The target is ClpS, the bacterial ATP-dependent Clp protease adapter protein.

Target sequence: MSDRKLSTREDADVLLEEELKEPRRFRVLLHNDDYTSMDFVVAVLIDIFRKSREQAMSIMLSVHEKGIGVCGVYTAEVAETKVAMVHARARAEGFPLRCSMEEV

Starting nanobody, numbered sequentially along its chain: DVQLVESGGGLVQAGGSLRLSCAASGFTSDNYNLYWGRQAPGKGREWVSGILWRSGLTYYADSVKGRFTISRDNAKNTLYLQMNNLKPEDTALYYCARARWGSRRNEYWGQGTQVTVSS

A model of the two together, with the target as the first chain:
């Protein structure tokens, strides 16, 4: 009945501070273009974003249909790394694939 | 000079089956994928199922999973759609399309084959 009152005000303040310290989150997005192959996009989603084959196909088709698709949500540093990995891999294959990030 | 010719449509009762064919002629490179789309009266186009050229990975719209099966015969350059347990909401013009990812300019599609499912 009073187990909610086991915490002191100091404990509640610590929990609030920890909640307020949660890292900012970013969506990583793929954008369609006229030249990147569907097979390459699926490979990127599996290898870089660790999607299952079914998830990768779904995201790839969403980008085909809507122009843009979400690959995942990450902290800023991880999102930046994944964007860079996508661009490096795409350019090595001669594809103009564009990847971006935006805060959730 | 890519040509896509669909066939196999018709009138069928709910619960029935149809097999659609798409004969592709001309050149197809590994930059292209073939898929089935459909357009119901008064609605926009939706894709139904496709096969990736290099990997052979298939995909299906949620509304047709478990009922439709896509396949291809590379020697005949022909794409198939086996449609089972058809429902009235499957009524549509079904078309075969060829596209690169994201490319509307290079999307080629046939005139389609009508599928009508009566209740």
């Amino acid at each position: 009945m009073s187990d909610r009152k086991l915490s002191t005000r100091e404990d509640a303040d610590v929990l609030l501070e920890e909640e307020l310290k949660e890292p900012r989150r970013f969506r990583v997005l793929l954008h369609n273009d006229d030249y990147t192959s569907m097979d390459f996009v699926v490979a990127v989603l599996i290898d870089i974003f660790r999607k299952s084959r079914e998830q990768a196909m779904s995201i790839m088709l969403s980008v085909h249909e809507k122009g843009i698709g979400v690959c995942g949500v990450y902290t800023a540093e991880v999102a930046e790394t994944k964007v860079a990995m996508v661009h490096a891999r795409a350019r090595a294959e001669g594809f103009p694939l564009r990847c971006s990030m935006e805060e959730v | 000079d890519v040509q896509l010719v669909e066939s196999g449509g018709g009138l069928v009762q709910a619960g029935g089956s149809l097999r659609l064919s798409c004969a592709a002629s001309g050149f197809t490179s590994d930059n292209y994928n073939l898929y089935w789309g459909r357009q119901a009266p008064g609605k926009g186009r939706e894709w139904v199922s496709g096969i990736l050229w290099r990997s052979g990975l298939t995909y299906y719209a949620d509304s047709v999973k478990g009922r439709f099966t896509i396949s291809r015969d590379n020697a005949k350059n022909t794409l198939y759609l086996q449609m089972n347990n058809l429902k009235p909401e499957d009524t549509a013009l079904y078309y075969c399309a060829r596209a690169r990812w994201g490319s509307r300019r290079n999307e080629y599609w046939g005139q389609g084959t009508q599928v009508t499912v009566s209740s």

All structures and binding effects described here are predictions, not measurements.

The first trial substitutes R to P at position 104, in the binder's CDR3. With this change, recognition of the target is predicted to continue about unaltered. Proline removes a positive charge and restricts the backbone, but neither version has a reliably modelled complex. The starting design remains the reference, the best design so far.

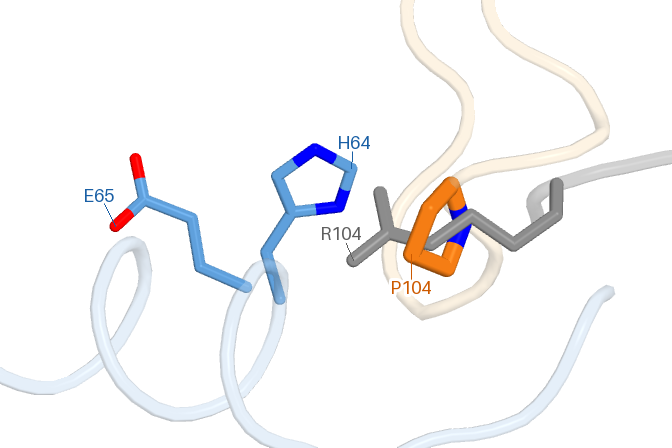
R to P at position 104, with the old side chain in gray, the new one in orange, and target H64 and E65 in blue. Throughout, dashed lines are the polar contacts of just the one model drawn; the text goes by what most predictions agree on, which may be fewer bonds.

With L to V at position 52, in CDR2, the binder is expected to bind worse. Valine is shorter and branches nearer the backbone, but with no dependable placement on the target, contacts cannot explain the loss. L52 stays.

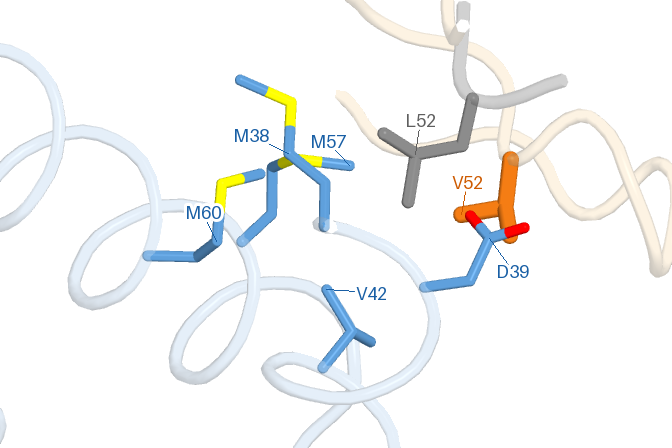
L to V at position 52, with target M38, D39, V42, M57 and M60.

The next trial combines W to K at position 53, in CDR2, with W to V at position 101 and N to K at position 106, in CDR3. This variant is predicted to bind less tightly than the reference. It sheds two aromatic side chains and gains two positive charges, but its placement is still uncertain and no single substitution can be blamed. None is kept.

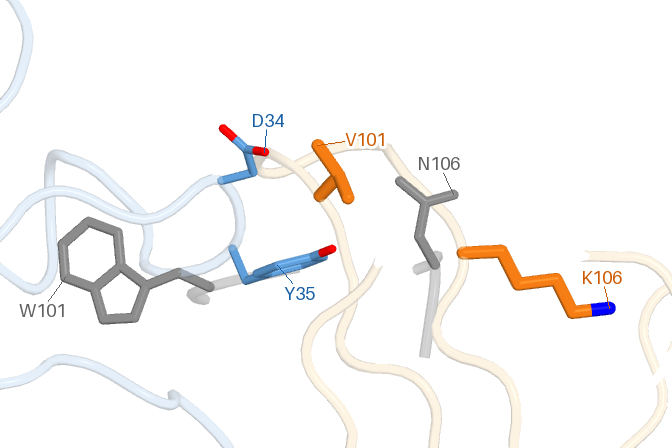
W to V at position 101 and N to K at position 106, with target D34 and Y35 and the old binder overlaid on the new pose.

Binding by a variant with L to M at position 57, W to F at position 101 and R to L at position 104 is computed to surpass that of the reference. A defined interface now appears. Binder F101 nestles among target N32, T36, V41, M60, V63, H64 and L97, and its backbone hydrogen-bonds to T36 and H64. In CDR2, binder M57 rests on target V42, R53 and M57, while binder L104 only grazes target H64. The largely nonpolar pocket may suit phenylalanine better than the bulkier tryptophan, though this trial cannot apportion credit. All three substitutions enter the reference.

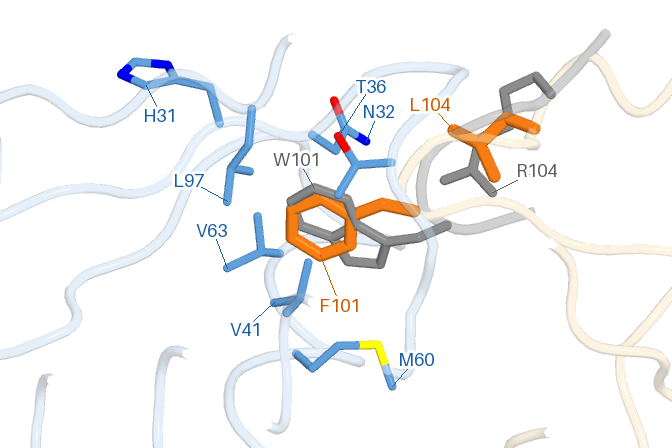
W to F at position 101 and R to L at position 104, with target residues including V41, M60, V63 and L97.

The model suggests that L to P at position 104 leaves affinity higher than before. Where leucine brushed target H64, proline lies against both H64 and E65, although binder R100 loses contact with target D34. Proline made no evident difference in the starting design, so its benefit probably depends on a loop that is already seated. P104 is carried forward.

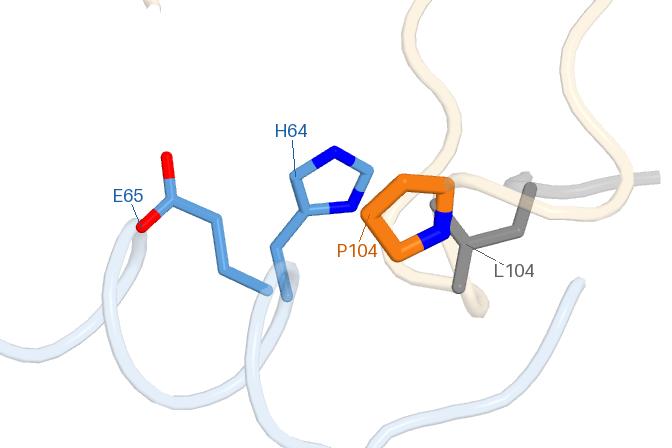
L to P at position 104, with target H64 and E65.

Should W to A at position 53 and A to L at position 99 be made together, predicted recognition deteriorates sharply. In the reference, binder W53 skims target D39 and binder A99 touches target M38; the variant has no credible placement. Either losing a ring that supports CDR2 or adding bulk to CDR3 could be responsible. The pair is discarded.

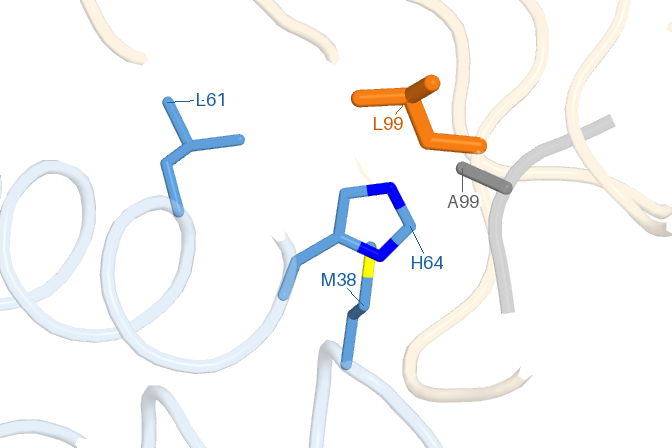
A to L at position 99, with target M38, L61 and H64.

With S to F at position 29, in CDR1, the binder is expected to bind far worse. S29 has no persistent contact with the target, so lost contacts do not explain why the complex becomes uncertain. A large ring may disturb the loop's own conformation. S29 is retained.

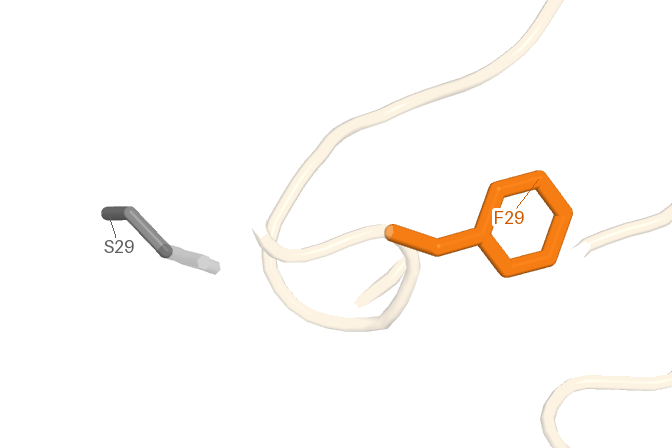
S to F at position 29, overlaid on the earlier pose, with no target residue close enough to draw.

A variant pairing M to I at position 57 with A to L at position 99 is predicted to bind far more tightly than the reference, and replaces it. Binder I57 keeps target R53 and M57 but gives up V42, while binder L99 reaches target H64 as well as M38. Binder Y35 also gains contact with target M57 and L61. Fuller nonpolar packing is a plausible cause, though neither substitution is tested alone. Since L99 is accommodated here, suspicion for the earlier loss shifts toward the removal of W53.

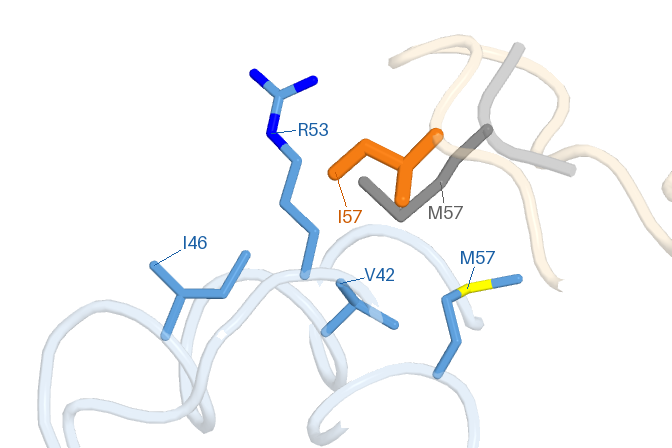
M to I at position 57, with target V42, I46, R53 and M57.

With L to K at position 52 and F to I at position 101, modelled binding trails far behind the reference. Binder L52 had covered target M38, D39, V42 and M57, and F101 had filled its pocket; now no trustworthy complex emerges. A charge on a mostly nonpolar patch and a smaller, branched pocket residue could each do harm. Both are rejected.

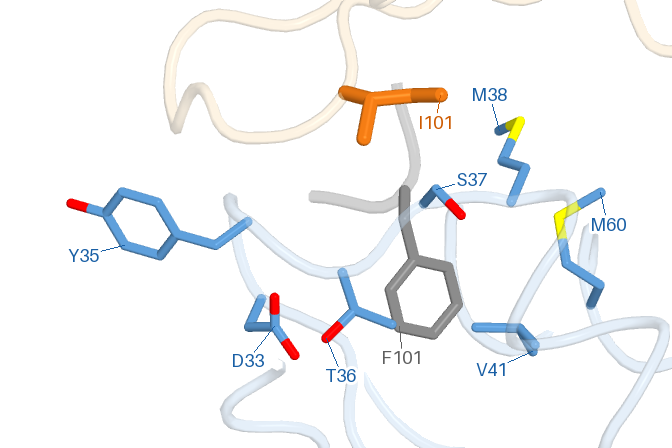
F to I at position 101, overlaid on the earlier pose, with target residues including T36, M38, V41 and M60.

The model suggests that R to Q at position 54, in CDR2, leaves affinity much lower than before. Glutamine preserves the backbone hydrogen bond to target D39 but loses arginine's packing against it. Elsewhere, binder L99 loses target H64 and binder F101 gains target D33. A long, positive side chain beside the acidic D39 appears to matter, and R54 stays.

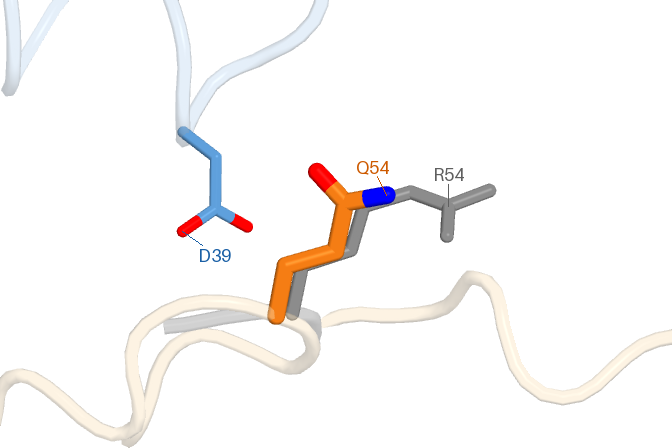
R to Q at position 54, with target D39.

Should I to W at position 57 and G to H at position 102 be made, recognition is predicted to deteriorate severely. Binder I57 had lain against target R53 and M57, and the backbone of binder G102 had hydrogen-bonded to target D33 and H64. The variant cannot be placed reliably. Histidine may obstruct the close approach that glycine allows, or tryptophan may crowd its site. Neither is adopted.

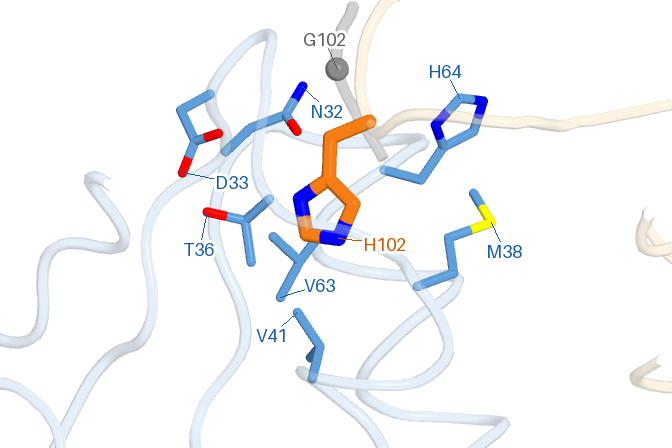
G to H at position 102, with target residues including N32, D33 and H64.

With R to Q at position 54, S to T at position 55 and F to W at position 101, the binder is expected to bind far worse. In the reference, binder R54 and S55 hydrogen-bond to target D39 while F101 occupies the pocket. With both sites altered, the binding mode is unresolved. Q54 was damaging alone, so little can be inferred about its companions. The reference stands.

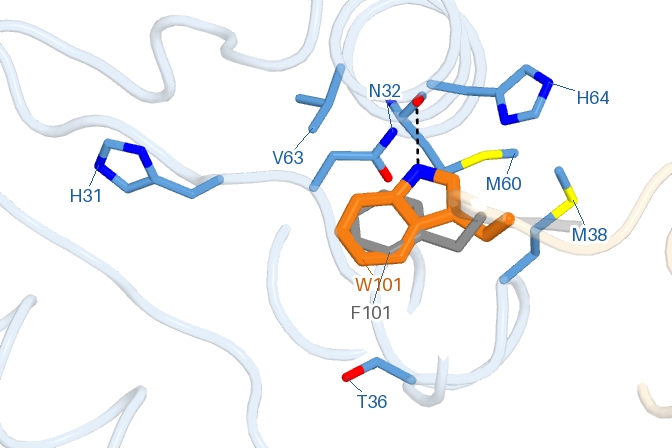
F to W at position 101, with target residues including H31, M38, M60 and V63.

The variant with E to D at position 107, in CDR3, is predicted to bind more tightly than the reference. Aspartate keeps the hydrogen bond to target H64 without glutamate's packing against it, and the binder's framework W47 gains contact with target E65. The shorter acid may let the surfaces settle together while preserving the polar link. D107 joins the reference.

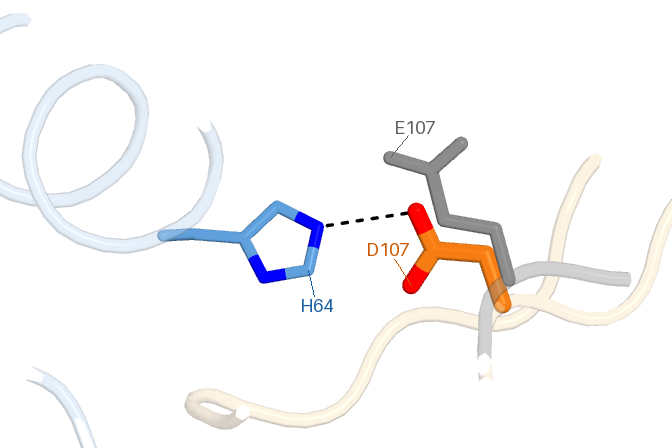
E to D at position 107, with target H64.

After S to W at position 103, in CDR3, computed binding falls well behind that of the reference. Serine lightly touched target N32, D34 and H64, whereas tryptophan presses on N32 and G67. Binder W47 loses target E65, and binder F101 exchanges target H31 for D33. The ring seems to win its contacts by displacing better ones, and S103 is kept.

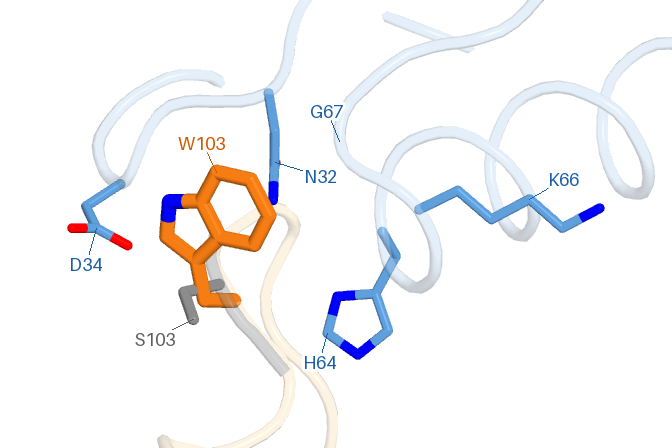
S to W at position 103, with target N32, D34, H64, K66 and G67.

The model suggests that N to F at position 106 leaves affinity far lower than before. Asparagine makes only glancing contact with target D34, too little to explain why the variant lacks a defined complex. A bulky nonpolar ring may suit this acidic edge poorly or reshape CDR3. N106 remains.

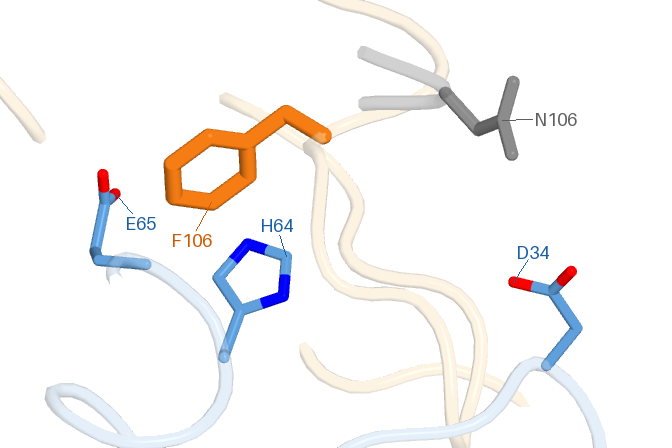
N to F at position 106, overlaid on the earlier pose, with target D34, H64 and E65.

Should F to W at position 101 be made alone, predicted recognition deteriorates greatly. Tryptophan adds hydrogen bonds to target N32 and D33, but loses contact with H31 and L97 and the backbone hydrogen bond to H64. Binder P104 also parts from target H64. The larger ring apparently sits differently in the pocket, at a cost its new polar bonds do not repay. F101 is retained.

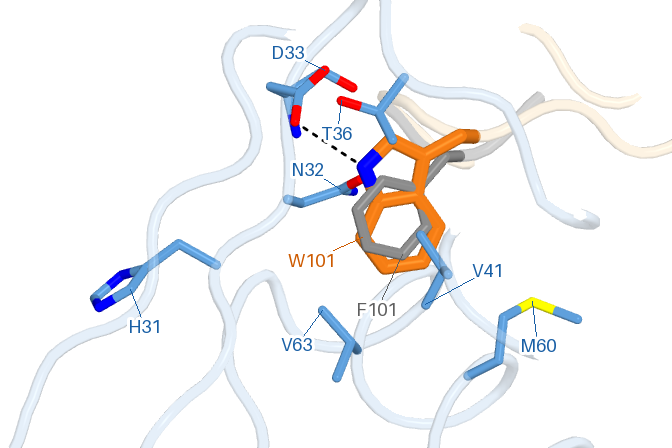
F to W at position 101, with target H31, N32, D33, T36, V41, M60 and V63.

The best design overall carries I57, L99, F101, P104 and D107. It has a confidently modelled interface and is predicted to bind far better than the start.

Final sequence: DVQLVESGGGLVQAGGSLRLSCAASGFTSDNYNLYWGRQAPGKGREWVSGILWRSGITYYADSVKGRFTISRDNAKNTLYLQMNNLKPEDTALYYCARLRFGSPRNDYWGQGTQVTVSS

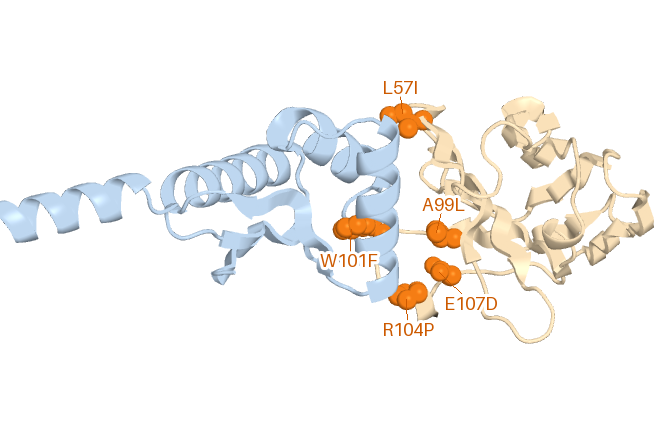
The whole final complex, with the target in pale blue, the binder in pale orange and the side chains that differ from the start as orange spheres.

For ClpS, the predictions favor phenylalanine at binder position 101, in the pocket lined by target M38, V41, M60, V63 and L97. Around it they favor a compact CDR3 gathered about target H64: leucine at 99 for packing, glycine at 102 for close backbone hydrogen bonds, a small residue at 103, proline at 104 and a short acid at 107.

Beyond this loop, the favored design covers the target's helical surface around M38, V42, M57 and L61 with aliphatic L52 and I57 and aromatic Y35 and Y59. It meets target D39 with positive R54 and hydrogen-bonding S55. In the framework, binder W47 hydrogen-bonds to target E65, and binder K65 forms a salt bridge with target E54.

The predictions argue against tryptophan at binder position 101, glutamine at 54 and, more tentatively, shortening L52 or removing W53. They also disfavor large aromatic side chains at 29, 103 and 106, where slight or absent contact with the target does not mean there is room to grow.